The target was MbcA, the mycobacterial cidal antitoxin of Mycobacterium tuberculosis.

Target sequence: MGVNVLASTVSGAIERLGLTYEEVGDIVDASPRSVARWTAGQVVPQRLNKQRLIELAYVADALAEVLPRDQANVWMFSPNRLLEHRKPADLVRDGEYQRVLALIDAMAEGVFV

Starting minibinder, 88 residues: MSLDELFEALIRAILKAIALTQAVRKAGMRELYFEIRRVLQQMWKVMLMLLEAIEEGNDEAKEEIRRMIEELDEERRRIFREYRRQLQ

Backbone model:
């Protein structure tokens, strides 16, 4: 059941942000084929991939509360001046998901940090 | 419970909290919405602690993490009961 529960979590993140398997793979450092197998419940992600997938799912959950799906996708992949002109997706890939969450929290409260 | 079993239990609790968040938001229950969002944020933080413990083989953290999961899931259930009550 752990394979199916994690697959459900990954699929939810993909759906909320409108991500392709290639985009997920770029964020979590895996091939699109690996991502497809994870979402189908066919294999368990390696430990590092699992960590990045959970971090991405957390970001996706938070972002879905403040932006519609199409806007959330654009936001994830657009350089952001409050992140030193880095893409939020690149920060998640680099393990800096907490900075992305802090910015999302500020958006939810109507303030910029 | 093993660390892997705790991981599965926490993911299931998170999915239930996400579903409750959506239900409370749709119903316009603002105070419950913020309550469940706080619980869900804490569940995500415990999930990351749990993944770190699994990576390090840190079984010593297991009982504290289990207690955190149980407390958060009980809070989710309390919020769910209040949600049902407000639907009456």

The site on MbcA was largely helical. Val5, Ile54, Ala57, Tyr58 and Tyr97 offered nonpolar surface, Arg47 and Lys50 positive charge, and Asp61 and Glu65 negative charge. The binder engaged these residues through its first two helices. All structures were computed, and every statement about binding came from a prediction rather than a measurement. Each mutant was built from, and compared with, the best design up to that point, termed the parent.

## Mutant 1: Y33R

Binder Tyr33, in helix 2, lay against target Glu65 and hydrogen-bonded to it. Next to the parent, the Y33R mutant was predicted to bind the target less well. Arg33 formed a salt bridge with Glu65, but the bridges from binder Arg25 to Glu65 and from binder Arg37 to target Asp61 disappeared. The extra arginine may have competed for an acidic patch that already had partners.

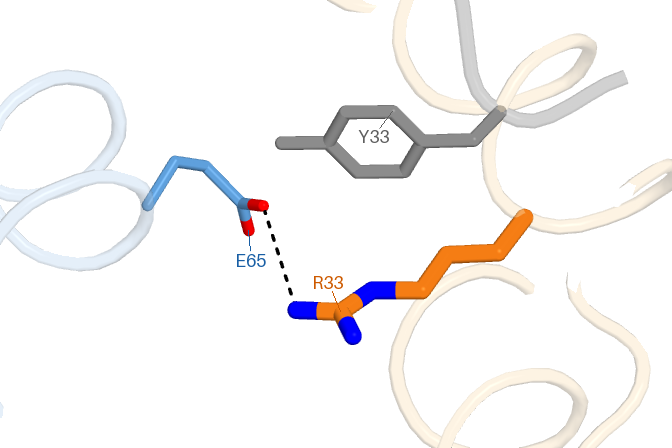
Y33R beside target Glu65, with the old side chain in gray, the new one in orange and the target in blue. Here and below, any dashes link polar atoms that lie close in one sampled model; the text counts only contacts that most of the models share.

## Mutant 2: I11L, W44Y

In helix 1, binder Ile11 contacted target Val5. In helix 2, Trp44 covered target Ile54, Ala57, Tyr58 and Asp61 and hydrogen-bonded to the last. Computed binding after I11L and W44Y was far worse than that of the parent. The binder shifted, leaving Tyr44 against Tyr58 alone and Leu11 just grazing Val5. The smaller ring may have anchored helix 2 poorly, although this mutant did not separate the two mutations.

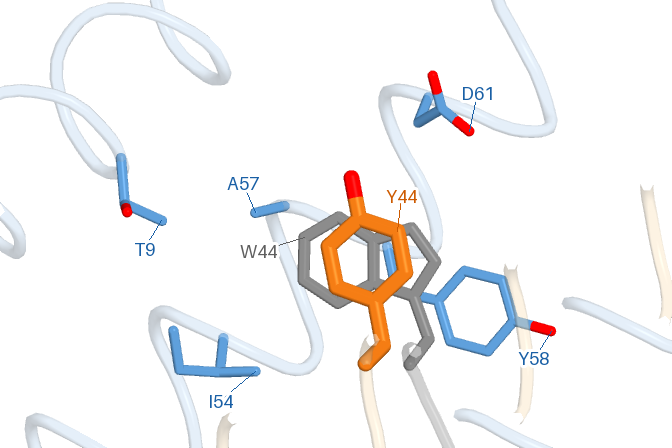
W44Y with target Thr9, Ile54, Ala57, Tyr58 and Asp61.

## Mutant 3: R25K, W44Y, K45E

Here W44Y accompanied mutations at binder Arg25, which formed a salt bridge from helix 1 to target Glu65, and Lys45, which brushed target Tyr58 from helix 2. Per the model, binding moved downward relative to the parent. Lys25 kept the bridge, and Glu45 packed against and hydrogen-bonded to Tyr58. However, Tyr44 no longer reached target Ile54, and binder Arg37 lost target Asp61 and Glu65. These losses presumably outweighed the gains.

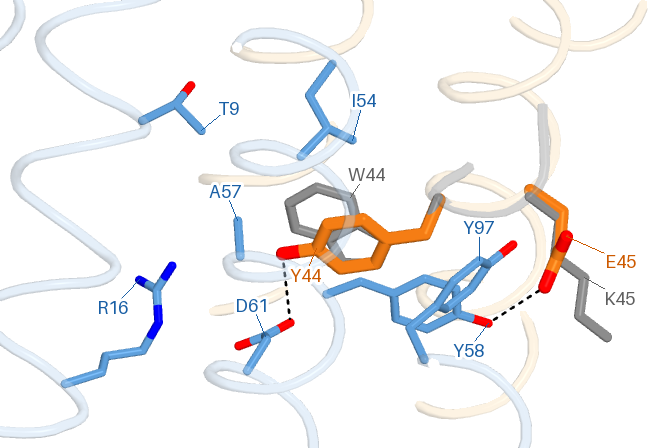
W44Y and K45E with target Thr9, Arg16, Ile54, Ala57, Tyr58, Asp61 and Tyr97.

## Mutant 4: L40T, M47A

Binder Leu40 and Met47, both in helix 2, made only marginal contact with target Asp61 and Ile54, respectively. Against the target, the L40T/M47A form was predicted to perform far better than the parent, which it replaced. Thr40 remained marginal and Ala47 had no stable contact, but binder Ile18 now met target Asp61 and binder Lys45 met target Tyr58. Smaller side chains may have let neighboring residues settle onto the target. The contacts did not fully explain so large a gain, and neither mutation could be credited alone.

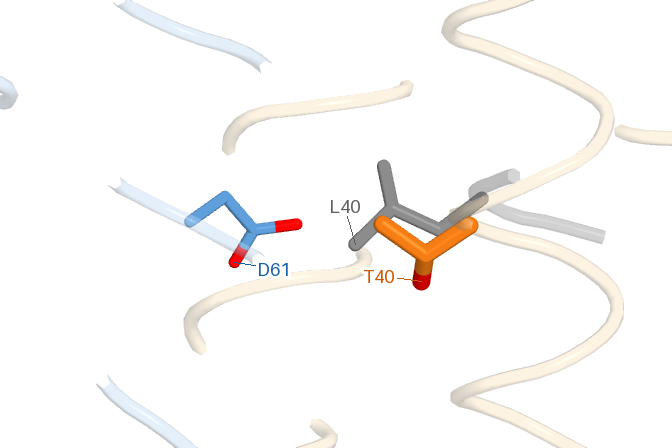
L40T with target Asp61.

## Mutant 5: R25K

Binder Arg25 was still paired with target Glu65 in the new parent. In predicted binding, the R25K mutant was slightly improved, and it became the parent, retaining L40T and M47A. Lys25 preserved the salt bridge, and binder Gln22 gained a hydrogen bond to Glu65, while binder Glu55 lost its bridge to target Arg47. The compact amino group of lysine may have left more room around Glu65 for another donor.

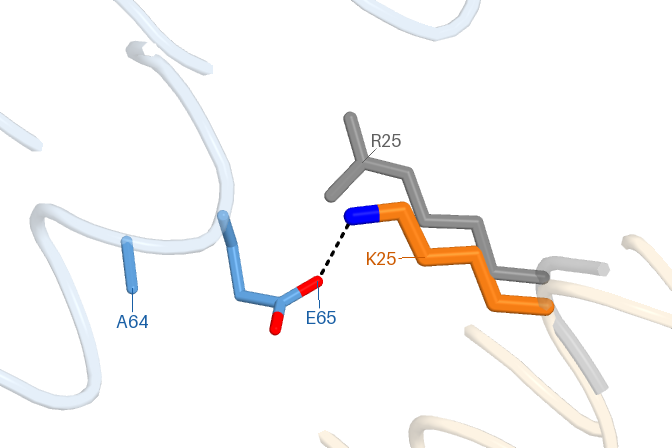
R25K with target Ala64 and Glu65.

## Mutant 6: I11W, L51M, I54W

Binder Ile11 rested on target Val5. In helix 2, Leu51 contacted target Lys50, Gln51 and Ile54, and the binder's own Ile54 grazed target Arg47. Next to the parent, the triple mutant was predicted to bind about equally well, and it was not retained. Trp11 extended to target Ser8 and Thr9, hydrogen-bonding to Ser8, whereas Met51 lost Gln51 and Trp54 stayed peripheral. Binder Trp44 also lost target Ile54, so gains and losses may have canceled.

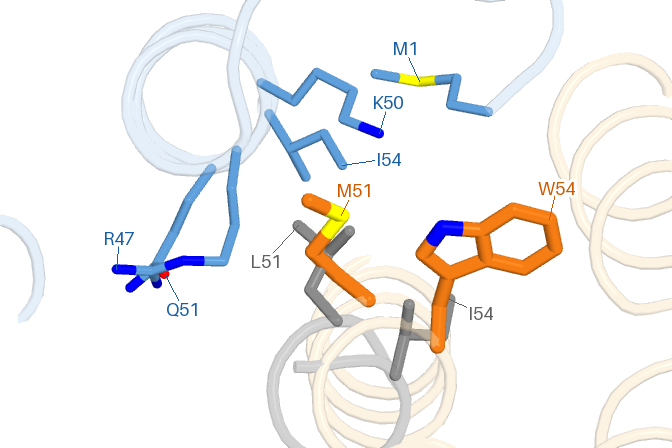
L51M and I54W with target Met1, Arg47, Lys50, Gln51 and Ile54.

## Mutant 7: Y33I, Q41L

Binder Tyr33 hydrogen-bonded to target Glu65 and lay against it and Phe112, while Gln41, also in helix 2, scarcely reached target Tyr58 and Asp105. Modelled binding after Y33I and Q41L was worse than that of the parent. Ile33 made no lasting contact, Leu41 only brushed Tyr58, and binder Gln22 lost its bond to Glu65. A plausible cost was that Glu65 had fewer hydrogen-bond donors, which aliphatic side chains cannot supply.

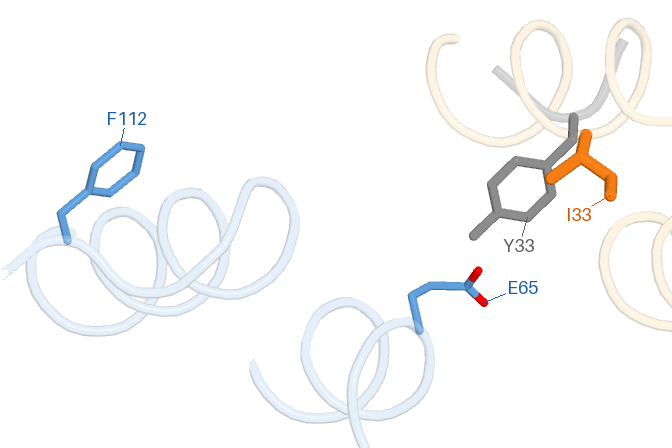
Y33I with target Glu65 and Phe112.

## Mutant 8: T40N, L48V, I54W

Binder Leu48, in helix 2, sat against target Ile54, Glu55 and Tyr97. Binder Thr40 and Ile54 lightly touched target Asp61 and Arg47, respectively. Per the model, binding after the three mutations fell relative to the parent. Val48 retained only Tyr97, Asn40 remained marginal, and Trp54 found no consistent partner. Valine was possibly too short for the space leucine had filled, though the other mutations could have contributed.

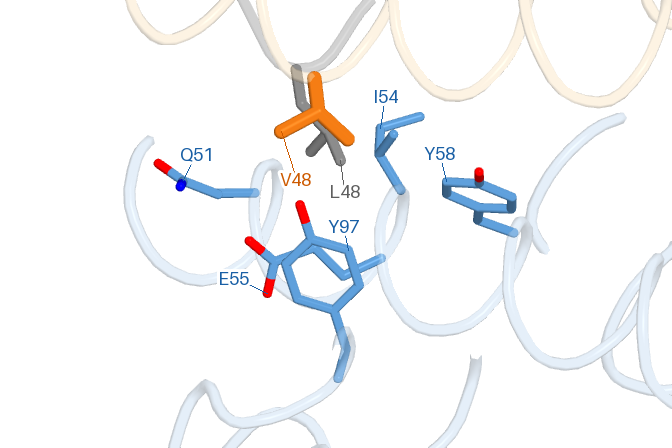
L48V with target Gln51, Ile54, Glu55, Tyr58 and Tyr97.

## Mutant 9: E8D, W44Y

Binder Glu8, in helix 1, contacted target Met1 and Gly2 and hydrogen-bonded to the Gly2 backbone, while Trp44 spanned target Ile54, Ala57, Tyr58 and Asp61. Against the target, the E8D/W44Y form was expected to perform worse than the parent. Asp8 merely skimmed target Gly2 and Val5, and Tyr44 lacked both the Ile54 contact and the Asp61 hydrogen bond. Both mutations kept the chemical class but shortened the side chain, suggesting that reach mattered.

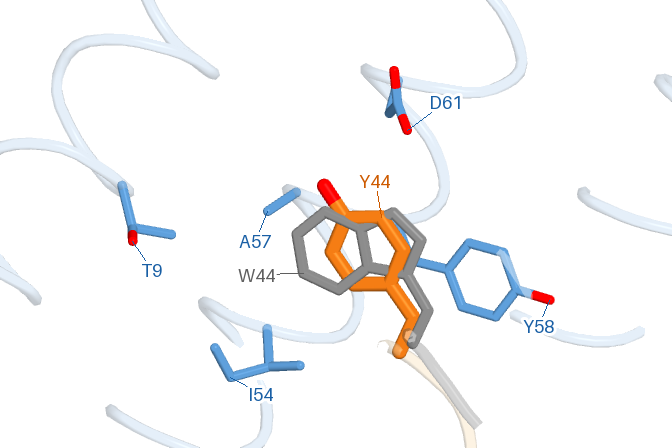
W44Y with target Thr9, Ile54, Ala57, Tyr58 and Asp61.

## Mutant 10: Q22Y, L48S, I54W

Binder Gln22, in helix 1, hydrogen-bonded to target Glu65, Leu48 lay on target Ile54, Glu55 and Tyr97, and binder Ile54 grazed target Arg47. In computed binding, the triple mutant was severely impaired. Neither Tyr22 nor Trp54 held a contact, Ser48 made only a hydrogen bond to Tyr97, and binder Arg37 lost target Asp61 and Glu65. The new bond probably could not offset the combined loss of nonpolar packing and polar pairing.

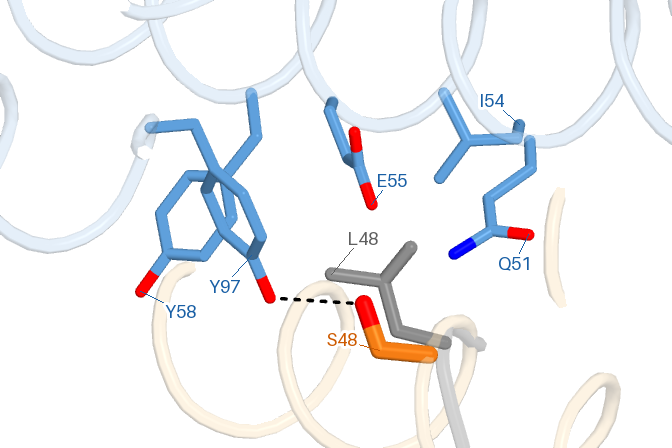
L48S with target Gln51, Ile54, Glu55, Tyr58 and Tyr97.

## Mutant 11: W44Y

Binder Trp44, which covered target Ile54, Ala57, Tyr58 and Asp61, was mutated alone. Next to the parent, the W44Y mutant was predicted to bind far worse. Tyr44 kept the hydrogen bond to Asp61 but no longer packed against that residue, and binder Gln22 and Tyr33 lost their bonds to target Glu65. The hydrogen bond thus appeared insufficient by itself, and the broad indole ring may have helped seat the surrounding interface.

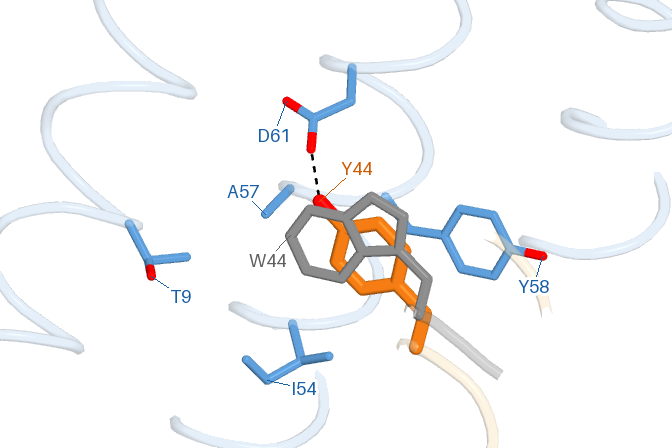
W44Y with target Thr9, Ile54, Ala57, Tyr58 and Asp61.

## Mutant 12: Y33W, W44Y

W44Y was combined with a mutation at binder Tyr33, which touched target Glu65 and Phe112. Predicted binding after Y33W and W44Y was on par with that of the parent, which was kept. Trp33 maintained the Glu65 hydrogen bond and spread over target Ala108, Val111 and Phe112, while Tyr44 bonded to the backbone of target Ala57. Comparison with mutant 11 indicated that Y33W made up for W44Y, perhaps through added nonpolar contact.

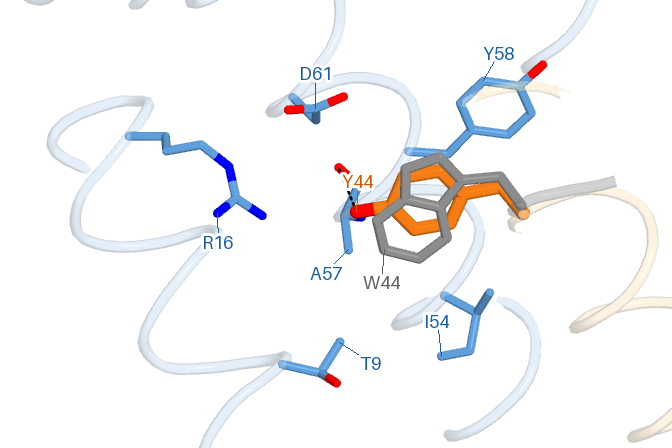
W44Y with target Thr9, Arg16, Ile54, Ala57, Tyr58 and Asp61.

## Mutant 13: I18L, W44Y

Binder Ile18, in helix 1, contacted target Arg16 and shared target Asp61 with Trp44. Per the model, binding after I18L and W44Y dropped steeply relative to the parent. Leu18 lost Arg16, Tyr44 lost target Ile54, and the binder moved, with its Ile11 and Arg12 leaving target Val5. Leucine apparently added nothing that could compensate for the smaller ring.

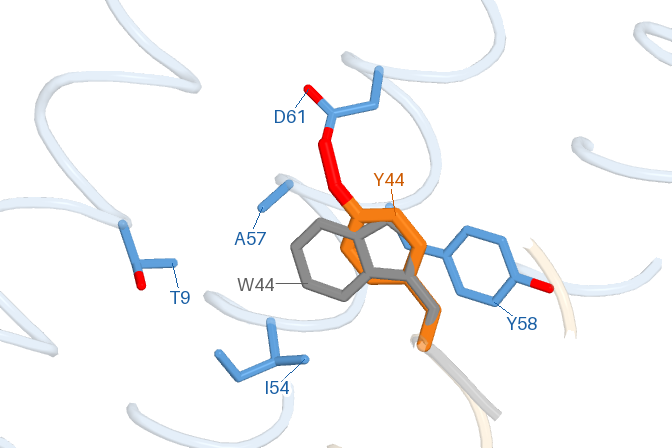
W44Y with target Thr9, Ile54, Ala57, Tyr58 and Asp61.

## Mutant 14: Q41K, W44Y

W44Y was paired with a mutation at binder Gln41, which made only glancing contact with target Tyr58 and Asp105. Against the target, this form was computed to perform on a par with the parent, which again stayed. Lys41 formed a salt bridge with Asp105, and Tyr44 contacted target Ala57, Tyr58 and Asp61. Given the large penalty for W44Y alone, the new charge pair was the likely source of compensation.

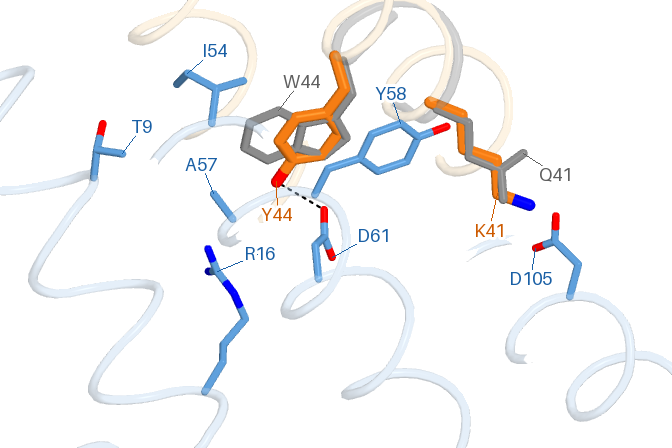
W44Y and Q41K with target Thr9, Arg16, Ile54, Ala57, Tyr58, Asp61 and Asp105.

## Mutant 15: Q22K, T40I, K45R

Binder Gln22 bonded to target Glu65, Thr40 brushed target Asp61, and Lys45 leaned on target Tyr58. In modelled binding, the triple mutant was essentially unchanged, and it was not carried forward. Lys22 had no stable partner, Ile40 remained marginal, and Arg45 hydrogen-bonded to Tyr58. The bond gained may have balanced the bond lost.

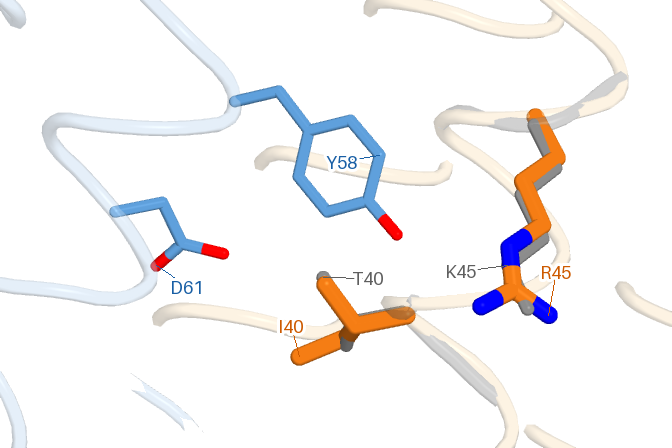
K45R and T40I with target Tyr58 and Asp61.

## Mutant 16: I11L, K45E, E52R

Binder Ile11 contacted target Val5, Lys45 lay on target Tyr58, and Glu52, in helix 2, had no persistent contact. Next to the parent, the triple mutant was predicted to bind better, and it became the parent. Leu11 reached target Val5, Leu6 and Ile54, Glu45 both packed against and hydrogen-bonded to Tyr58, and binder Trp44 gained target Thr9. Arg52 remained unengaged. Fuller packing and the added bond were plausible causes, but no mutation was isolated. I11L and K45E had each appeared in a poorer mutant, where W44Y may have masked any benefit.

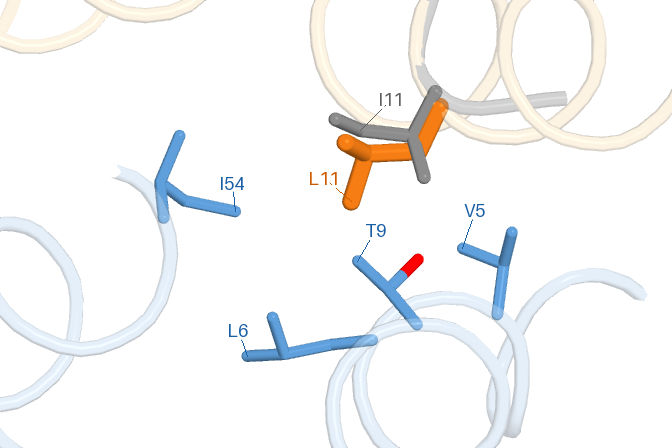
I11L with target Val5, Leu6, Thr9 and Ile54.

## The resulting design

Mutant 16 ranked highest overall, carrying I11L, R25K, L40T, K45E, M47A and E52R. Its interface was modelled with confidence, and its predicted binding was far better than that of the starting design.

Final sequence: MSLDELFEALLRAILKAIALTQAVKKAGMRELYFEIRRVTQQMWEVALMLLRAIEEGNDEAKEEIRRMIEELDEERRRIFREYRRQLQ

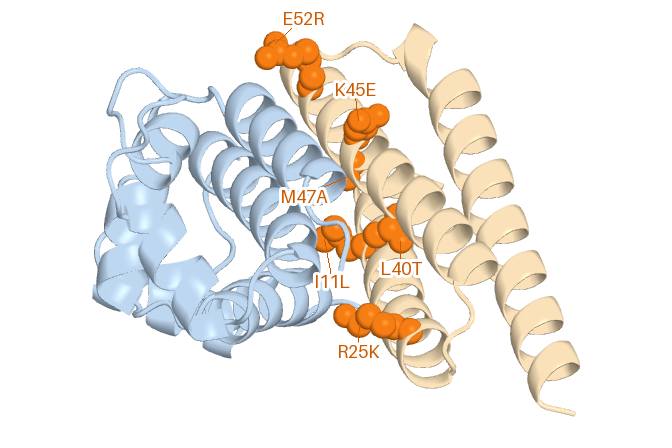
The whole final complex, with the target in pale blue, the binder in pale orange and side chains that differ from the start as orange spheres.

The predictions favored a nonpolar center built on tryptophan at binder position 44, covering target Ile54, Ala57 and Tyr58 and hydrogen-bonding to Asp61. Sizeable hydrophobic side chains completed it: Leu48 against target Ile54 and Tyr97, Phe7 and Leu51 against target Lys50 and Ile54, and Leu11 against target Val5 and Leu6. The best design also placed glutamate at 45 beside target Tyr58 and combined smaller residues at the marginal positions 40 and 47.

Around this center, the predictions favored complementary charges and hydrogen-bond donors. Binder Gln22, Lys25 and an aromatic donor at 33 served target Glu65, binder Arg37 paired with target Asp61, and binder Glu55 with target Arg47. Tryptophan at 33 and lysine at 41 each offset W44Y, but neither was tested alongside Trp44.

The clearest change to avoid was tyrosine in place of binder Trp44, and arginine at 33 was also disfavored on its own. Isoleucine at 33 and valine or serine at 48 appeared unfavorable, though only tested in combinations. Finally, the predictions favored preserving the bridge from binder Arg37 to target Asp61, since every mutant that lost it ranked below its parent.